# Fitting a minibinder to the ribosomal processing protease Prp

The binder covers a largely helical surface of Prp, a ribosomal processing cysteine protease from Clostridia, where nonpolar side chains lie beside polar and charged ones. The binder has 66 residues, with an N-terminal loop and two helices facing this surface. All structures here are computer models, and every effect on binding is predicted from them rather than measured.

Target sequence: MTSVTFFTKSGNLSGFEITGHSGFAGSGNDILCAALSAMTSLVATVMESSGVRHTFETDENIPKALLLTKDTTRITENLLSGLYREVLELAKEYPKHIRVEKREYHKGVN

Starting binder: FLFFFAGGASREEVERLMERFPSFYERVMALIEEDDDDPRVADAARSVYERAINGFRAPLEEIDRQ

Co-folded model of the target and the binder:
Amino acid sequence: MTSVTFFTKSGNLSGFEITGHSGFAGSGNDILCAALSAMTSLVATVMESSGVRHTFETDENIPKALLLTKDTTRITENLLSGLYREVLELAKEYPKHIRVEKREYHKGVN
Amino acid sequence: FLFFFAGGASREEVERLMERFPSFYERVMALIEEDDDDPRVADAARSVYERAINGFRAPLEEIDRQ
């Protein structure tokens, strides 16, 4: 099971976290991990190259990928909204493998 | 970044993924164009896309050469 959490600040998408991906257990999880990795890497690359203030953290042991923007701009909101829609569609197609939620980000709480 | 091998995936599963990712990429390229249309940003996005697509396509092409 892969969990994808999208974060909001003041109602605007501001980041995401992907966790729990032990996708080497089955072929379905392999393609879902690849799809998530490709799309999130594309988003992170655009943010980096366009100079958007953000952080991007990974941990292979959890495993986890976490992206948080410092500022909300037209491109960050549209990139994150596009990613959110794609992940929602993946979760509809693979409900046993992907769980999606959206929640307000609170510093120091999670 | 989080690039994973598509190892262990069936041909059908890889083909489905290859249909979804190009659509997302086209939307990202449109956002770059509308925002600042910086060629360095576009080049970086295209490079990531090409690497990902080739990682998905190479196993299928090897199978087809059988």

Each trial makes swaps in the binder and is compared with the baseline, the best design so far.

## Trial 1

What do p.Glu13Met and p.Asp35Asn do at the two ends of helix 1? Binder Glu13 rests on target Ile31, and binder Asp35 on target Ile75.

Prediction: Predicted affinity holds steady, and the baseline stays. Met13 extends to target Gly28, Leu32 and Tyr94, while Asn35 adds target Arg74. Broader contact brings no evident gain here.

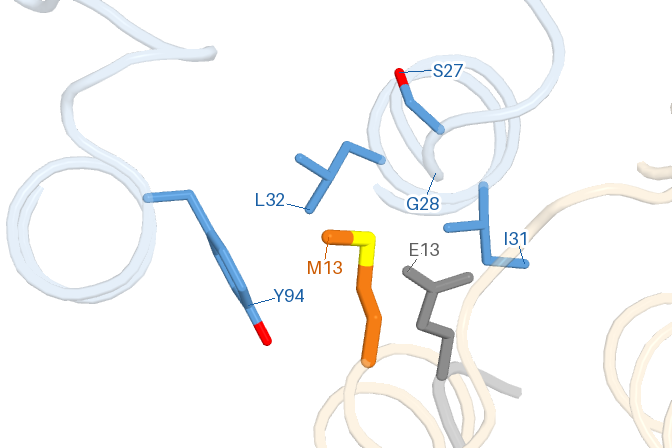
The p.Glu13Met swap beside target Gly28, Ile31, Leu32 and Tyr94, with the old side chain gray, the new one orange and target residues blue. Throughout, dashed lines are the polar contacts of just the one model drawn; the text follows the consensus of the predictions, so the two can differ.

## Trial 2

How do p.Phe1Ser, p.Glu13Ala, p.Asp35Asn and p.Pro39Glu fare together? Binder Phe1 grazes target Ser41, Glu13 and Asp35 meet target Ile31 and Ile75, and Pro39 has no lasting partner.

Prediction: The set is expected to be neutral and is not kept. Ala13 touches target Phe24 and Asn35 hydrogen-bonds to target Arg74, while Ser1 and Glu39 stay unengaged. The ring at binder position 1 seems dispensable.

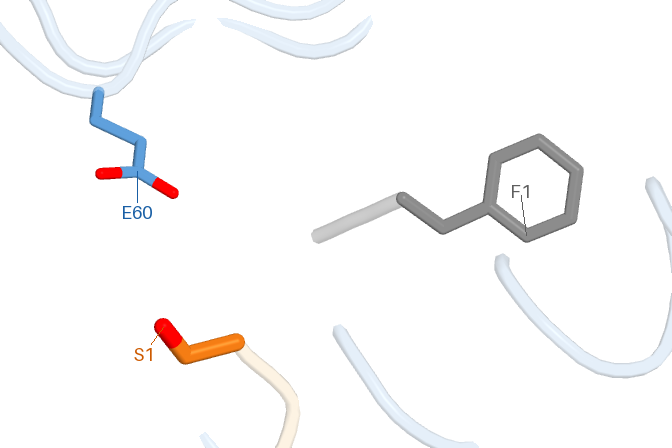
The p.Phe1Ser swap in overlaid models, with target Glu60.

## Trial 3

What follows from p.Phe1Ile, p.Leu17Asp and p.Phe21Ile? Binder Phe1 brushes target Ser41, Leu17 sits on target Ala35, and Phe21 covers target Ala38 and Met39.

Prediction: Predicted affinity decreases, so the baseline stands. The binder shifts: Asp17 hydrogen-bonds to target Tyr94, Ile21 retains only target Ala38, and Ile1 barely reaches the surface. Binder Arg20 also loses its salt bridge to target Glu86. One hydrogen bond probably cannot repay the lost nonpolar packing.

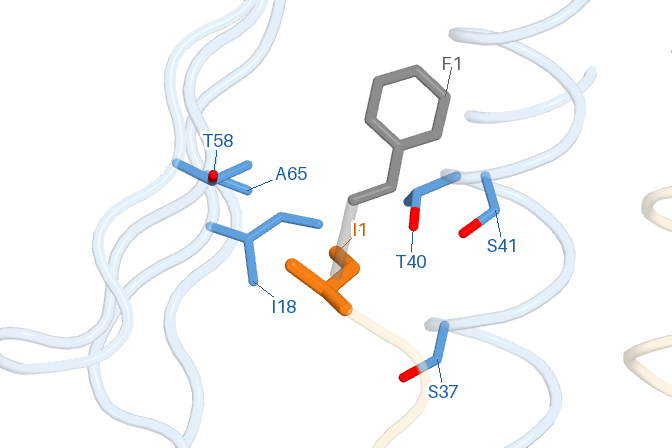
The p.Phe1Ile swap in overlaid models, with target Ser37, Thr40 and Ser41.

## Trial 4

What happens with p.Phe4Ser, p.Gly7Tyr and p.Phe21Trp? Binder Phe4 lies against target His21 and Cys33, Gly7 has no regular contact, and Phe21 meets target Ala38 and Met39.

Prediction: These swaps are predicted to destabilize the complex severely and are dropped. Ser4 skims target Asn29, Tyr7 makes a backbone hydrogen bond to it, and Trp21 adds target Leu42. The contacts do not explain so large a loss, though the bigger tryptophan might crowd the interface.

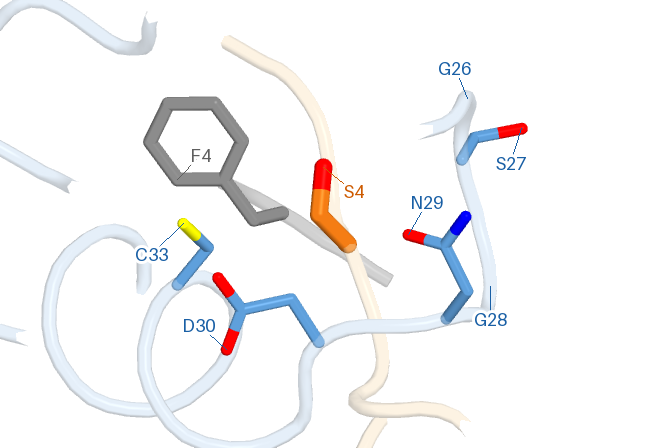
The p.Phe4Ser swap in overlaid models, with target Asn29, Asp30 and Cys33.

## Trial 5

What is the effect of p.Leu2Met, p.Phe3Asn and p.Glu13Ala? Binder Leu2 leans on target Ser37, Phe3 just reaches it, and Glu13 contacts target Ile31.

Prediction: Expected binding is essentially unchanged, as is the baseline. None of the new residues holds a steady contact, suggesting that the old contacts contribute little.

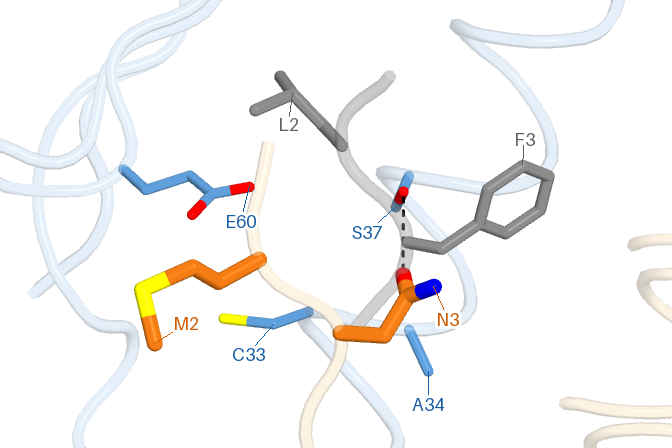
The p.Leu2Met and p.Phe3Asn swaps in overlaid models, with target Cys33, Ala34 and Ser37.

## Trial 6

How does the loop respond to p.Phe3His and p.Phe4Gly? Binder Phe3 grazes target Ser37, and Phe4 rests on target His21 and Cys33.

Prediction: The pair is expected neither to help nor to hurt, and is set aside. Both positions lose touch with the target, while binder Leu17 gains target Leu32 and binder Phe56 gains target Ala35. Losing the Phe4 ring alone therefore seems an unlikely cause of trial 4's result.

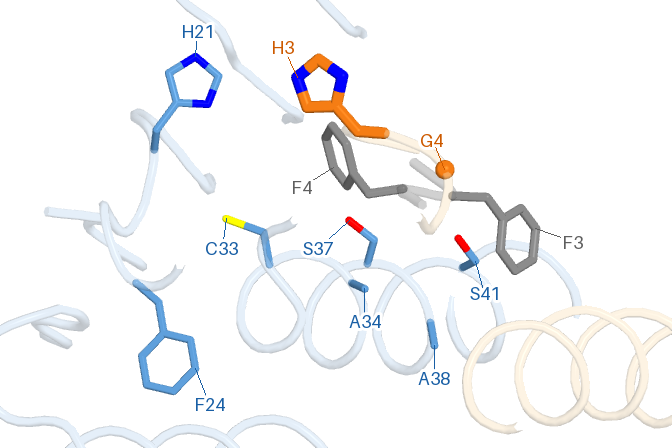
The p.Phe3His and p.Phe4Gly swaps, with target His21, Cys33 and Ser37.

## Trial 7

What about p.Phe4Met with p.Arg16His? Binder Phe4 contacts target His21 and Cys33, while Arg16 only brushes target Glu93 and Tyr94.

Prediction: Predicted affinity stays level, leaving the baseline in place. Met4 skims target Ala34, and His16 hydrogen-bonds to target Glu93. That bond may be worth little because water competes for such polar groups.

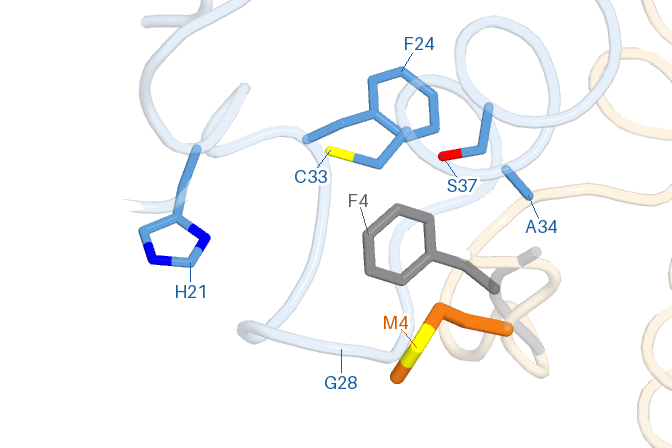
The p.Phe4Met swap, with target His21, Cys33 and Ala34.

## Trial 8

What do p.Leu2Tyr, p.Val14Asp and p.Ile32Trp bring? Binder Leu2 touches target Ser37, Val14 grazes target Ile31, and Ile32 sits against target Val46.

Prediction: They are expected to hurt badly and are discarded. The model cannot place the binder reliably, so new contacts are unknown. A charge near target Ile31 or a bulky ring against target Val46 could be responsible.

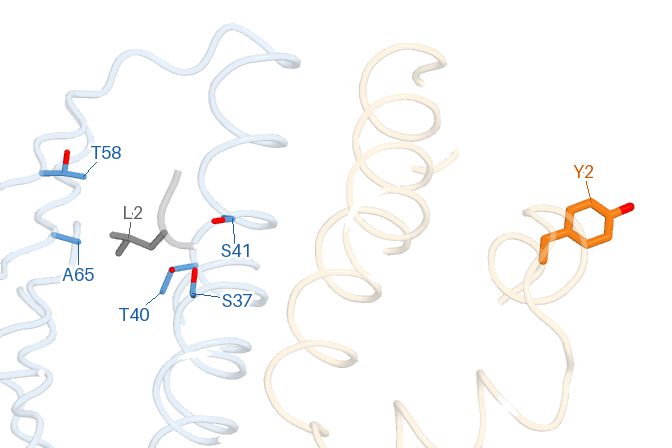
The p.Leu2Tyr swap placed on the baseline pose, with target Ser37, Thr40 and Ser41.

## Trial 9

How do p.Leu2Tyr, p.Phe24Ser, p.Tyr25Leu and p.Val48Glu combine? Binder Leu2 meets target Ser37, and Phe24 nestles among target Met39, Leu42, Val43, Gly82, Leu83 and Glu86. Binder Tyr25 and Val48 both touch target Leu42, with Val48 also on target Ser41 and Thr45.

Prediction: Predicted affinity decreases sharply, and the baseline remains. No dependable binding arrangement emerges. Serine would leave the ring's pocket mostly empty and glutamate would put charge against a leucine, but neither effect is isolated.

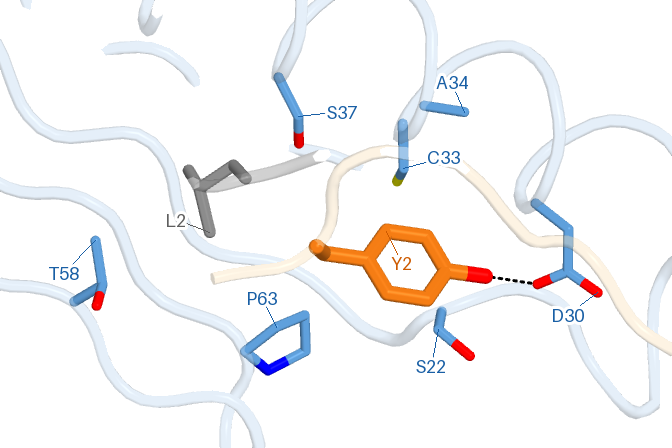
The p.Leu2Tyr swap, with target Cys33, Ala34 and Ser37.

## Trial 10

What changes with p.Phe1Asp, p.Leu2Met and p.Arg27Ser? Binder Phe1 skims target Ser41 and Leu2 touches target Ser37. Binder Arg27 forms a salt bridge with target Glu86 but lies near the like-charged target Arg85.

Prediction: The complex is predicted to be about as stable as before, so nothing carries forward. All three positions end up without steady partners. Removing an attraction and a repulsion together may roughly cancel out.

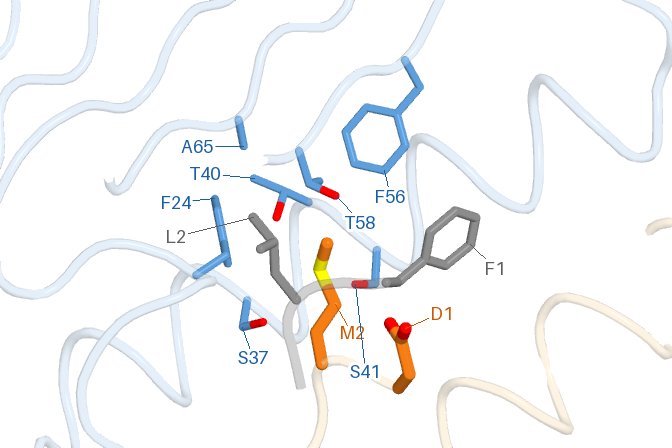
The p.Phe1Asp and p.Leu2Met swaps, with target Ser37, Thr40 and Ser41.

## Trial 11

Where do p.Phe24Asp and p.Ala52Leu lead? Binder Phe24 occupies the pocket around target Met39, Leu42 and Leu83, while Ala52 barely meets target Ala38.

Prediction: A steep fall in predicted affinity rules out the pair, and the binder's placement is uncertain. Aspartate would bury a charge in a mostly nonpolar pocket beside target Glu86. With trial 9, this suggests that binder Phe24 is an anchor, although Leu52 might also clash.

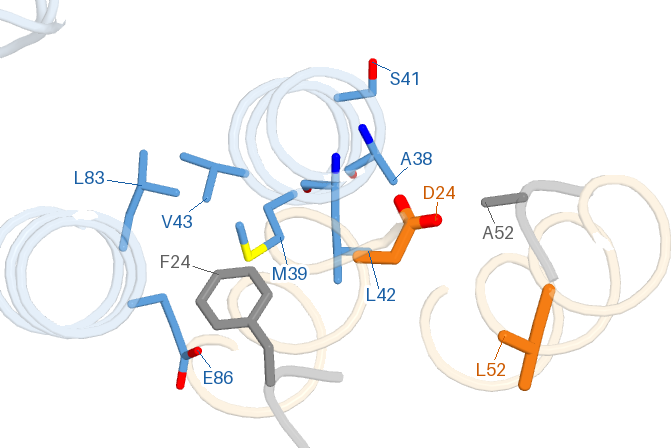
The p.Phe24Asp and p.Ala52Leu swaps placed on the baseline pose, with target Ala38, Met39, Leu42 and Leu83.

## Trial 12

What comes of p.Arg27Tyr, p.Leu31Phe and p.Ala45Asn? Binder Arg27 lies by target Arg85 and Glu86, Leu31 rests on target Asn78 and Leu79, and Ala45 grazes target Leu42, Thr45 and Val46.

Prediction: The trio is predicted to destabilize the complex greatly and is not adopted. Without a trustworthy pose, the cause is open. Two new rings and an enlarged, polar position 45 may leave too little room for close packing.

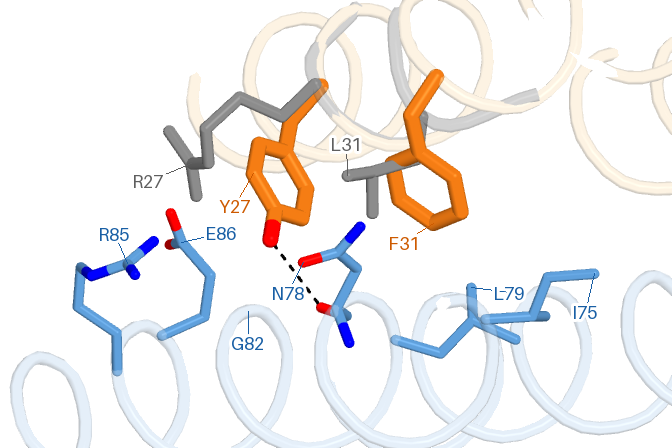
The p.Arg27Tyr and p.Leu31Phe swaps, with target Asn78, Leu79, Arg85 and Glu86.

## Trial 13

How do p.Leu2Phe, p.Arg27Glu, p.Val41Ile and p.Phe56Arg play out? Binder Leu2 touches target Ser37, and Arg27 pairs with target Glu86. Binder Val41 meets target Ser49 and Ser50, and Phe56 covers target Ala34 and Ala38.

Prediction: This combination is expected to hurt, so the baseline holds. Glu27 bridges to target Arg85 but sits near target Glu86, trading one repulsion for another. Ile41 keeps both serines, while Phe2 and Arg56 find no steady partner. Uncovering the alanines at binder position 56 is a plausible cost.

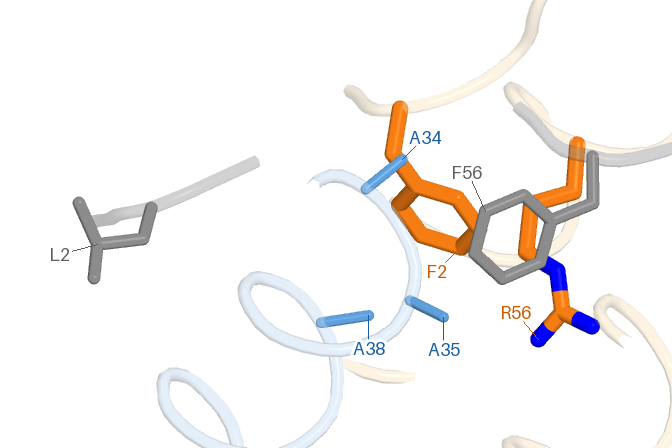
The p.Leu2Phe and p.Phe56Arg swaps in overlaid models, with target Ala34, Ala35 and Ala38.

## Trial 14

What happens when p.Glu13Met and p.Asp35Asn join p.Glu26Arg and p.Phe56Leu? Binder Glu13 and Asp35 touch target Ile31 and Ile75, Glu26 has no steady partner, and Phe56 lies on target Ala34 and Ala38.

Prediction: Predicted affinity increases, and all four swaps enter the baseline. Met13 contacts target Ile31, Leu32 and Tyr94, and Leu56 contacts target Ile31, Ala34 and Ala35. Asn35 adds target Arg74, which loses its salt bridge to binder Glu34, and Arg26 stays unengaged. Since the first two swaps were neutral in trial 1, the gain seems to need one or both of the others, perhaps through closer packing around target Ile31.

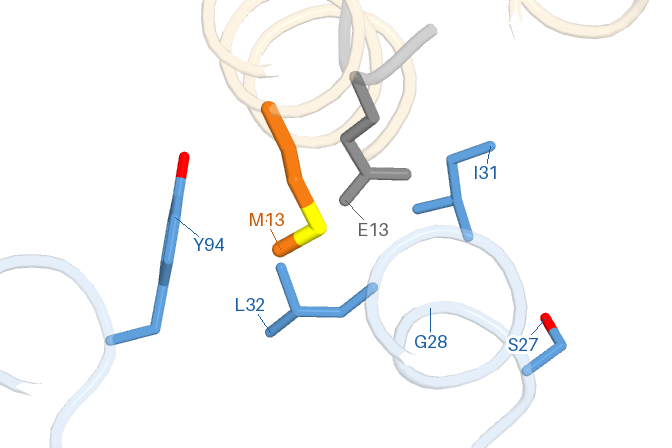
The p.Glu13Met swap, with target Ile31, Leu32 and Tyr94.

## Trial 15

What do p.Arg20Lys and p.Phe21Ser do? Binder Arg20 forms salt bridges with target Glu86 and Glu93 and leans on target Leu90, while Phe21 covers target Ala38 and Met39.

Prediction: Expected binding weakens drastically, and both swaps are dropped. The model settles on no convincing pose. Lysine keeps the charge but may span two glutamates less well, and serine cannot supply a ring's nonpolar surface.

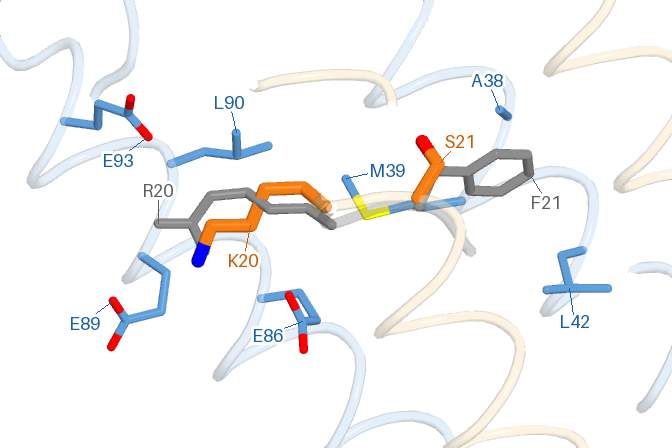
The p.Arg20Lys and p.Phe21Ser swaps, with target Ala38, Met39, Glu86 and Glu93.

## Trial 16

What is the result of p.Leu31Ile and p.Asp36Val? Binder Leu31 sits on target Asn78 and Leu79, and Asp36 brushes target Ser50.

Prediction: The pair is predicted to stabilize the complex and joins the baseline. Binder Ile31 keeps the same partners, and Val36 adds a light touch on target Ile75. Binder Arg27 loses its salt bridge. The contacts explain little, though valine may suit the nearby isoleucine better than a charge does.

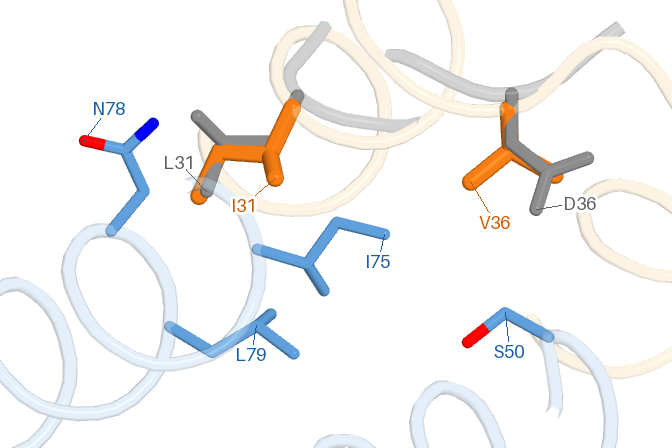
The p.Leu31Ile and p.Asp36Val swaps, with target Ser50, Ile75, Asn78 and Leu79.

## Trial 17

How do p.Phe3Asn, p.Leu56Phe and p.Pro59Val fare? Binder Phe3 now has no lasting contact, Leu56 meets target Ile31, Ala34 and Ala35, and Pro59 grazes target Ile31.

Prediction: They are expected to help, and all three carry forward. Phe56 lies on target Ile31 and Ala35, Val59 settles against target Ile31, and Asn3 skims target Ala34. Fuller burial of that isoleucine may explain the gain. Leucine at binder position 56 is apparently not essential.

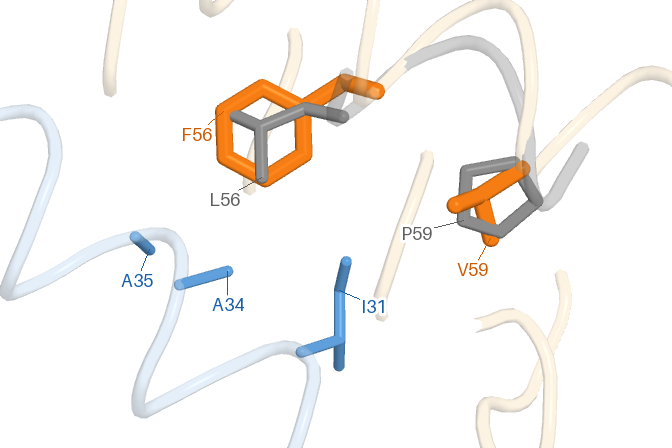
The p.Leu56Phe and p.Pro59Val swaps, with target Ile31, Ala34 and Ala35.

## Trial 18

What follows from p.Phe4His, p.Ile31Pro and p.Glu34Asp? Binder Phe4 now touches target Ala34, binder Ile31 contacts target Asn78 and Leu79, and Glu34 has no steady partner.

Prediction: Predicted affinity decreases, and the baseline is retained. His4 meets target Phe24, Asp34 stays unengaged, and Pro31 keeps only target Asn78. Binder Val28 slips from target Leu42 and Leu79 to Gly82. Proline lacks a backbone hydrogen-bond donor and probably distorts helix 1.

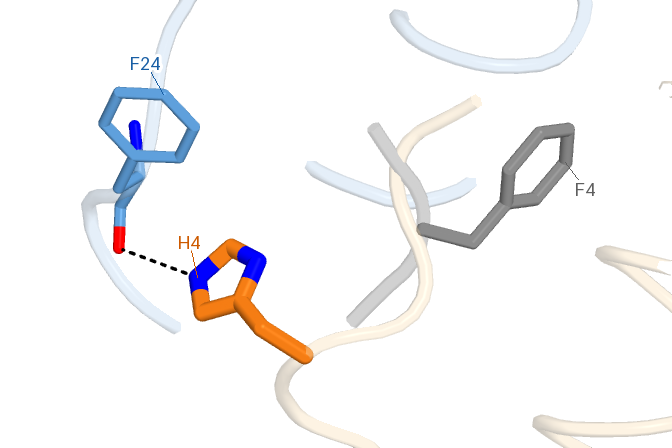
The p.Phe4His swap in overlaid models, with target Phe24.

## What does this target want from a binder?

The best design is that of trial 17, with a confidently modelled interface and predicted binding far stronger than at the start. It carries p.Phe3Asn, p.Glu13Met, p.Glu26Arg, p.Leu31Ile, p.Asp35Asn, p.Asp36Val and p.Pro59Val.

Final binder: FLNFFAGGASREMVERLMERFPSFYRRVMAIIEENVDDPRVADAARSVYERAINGFRAVLEEIDRQ

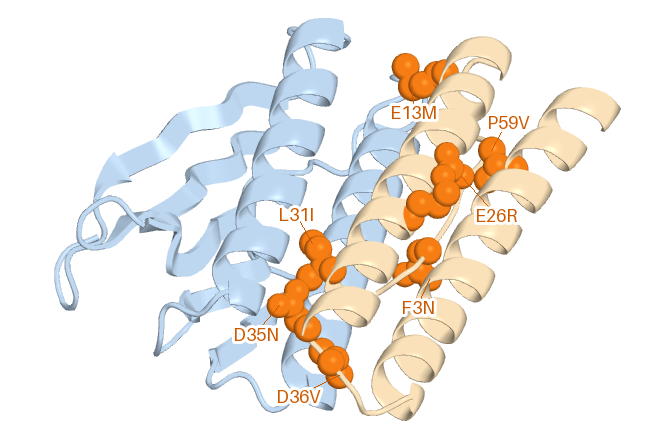
The final complex, with the target pale blue, the binder pale orange and side chains that differ from the start as orange spheres.

The predictions favor a nonpolar core, with binder Phe21 and Phe24 against target Ala38, Met39, Leu42 and Leu83, supported by aliphatic side chains at binder positions 28, 31, 32 and 48. They also favor nonpolar residues at binder positions 13, 17, 56 and 59 around target Ile31 and Ala35, and binder Arg20 between target Glu86 and Glu93. The binder's first four residues and position 27 appear more tolerant.

Because swaps come in groups, each position's role is an inference. On that footing, the predictions argue against charged or small polar residues on the nonpolar face, extra bulk at close-fitting sites, and proline within helix 1.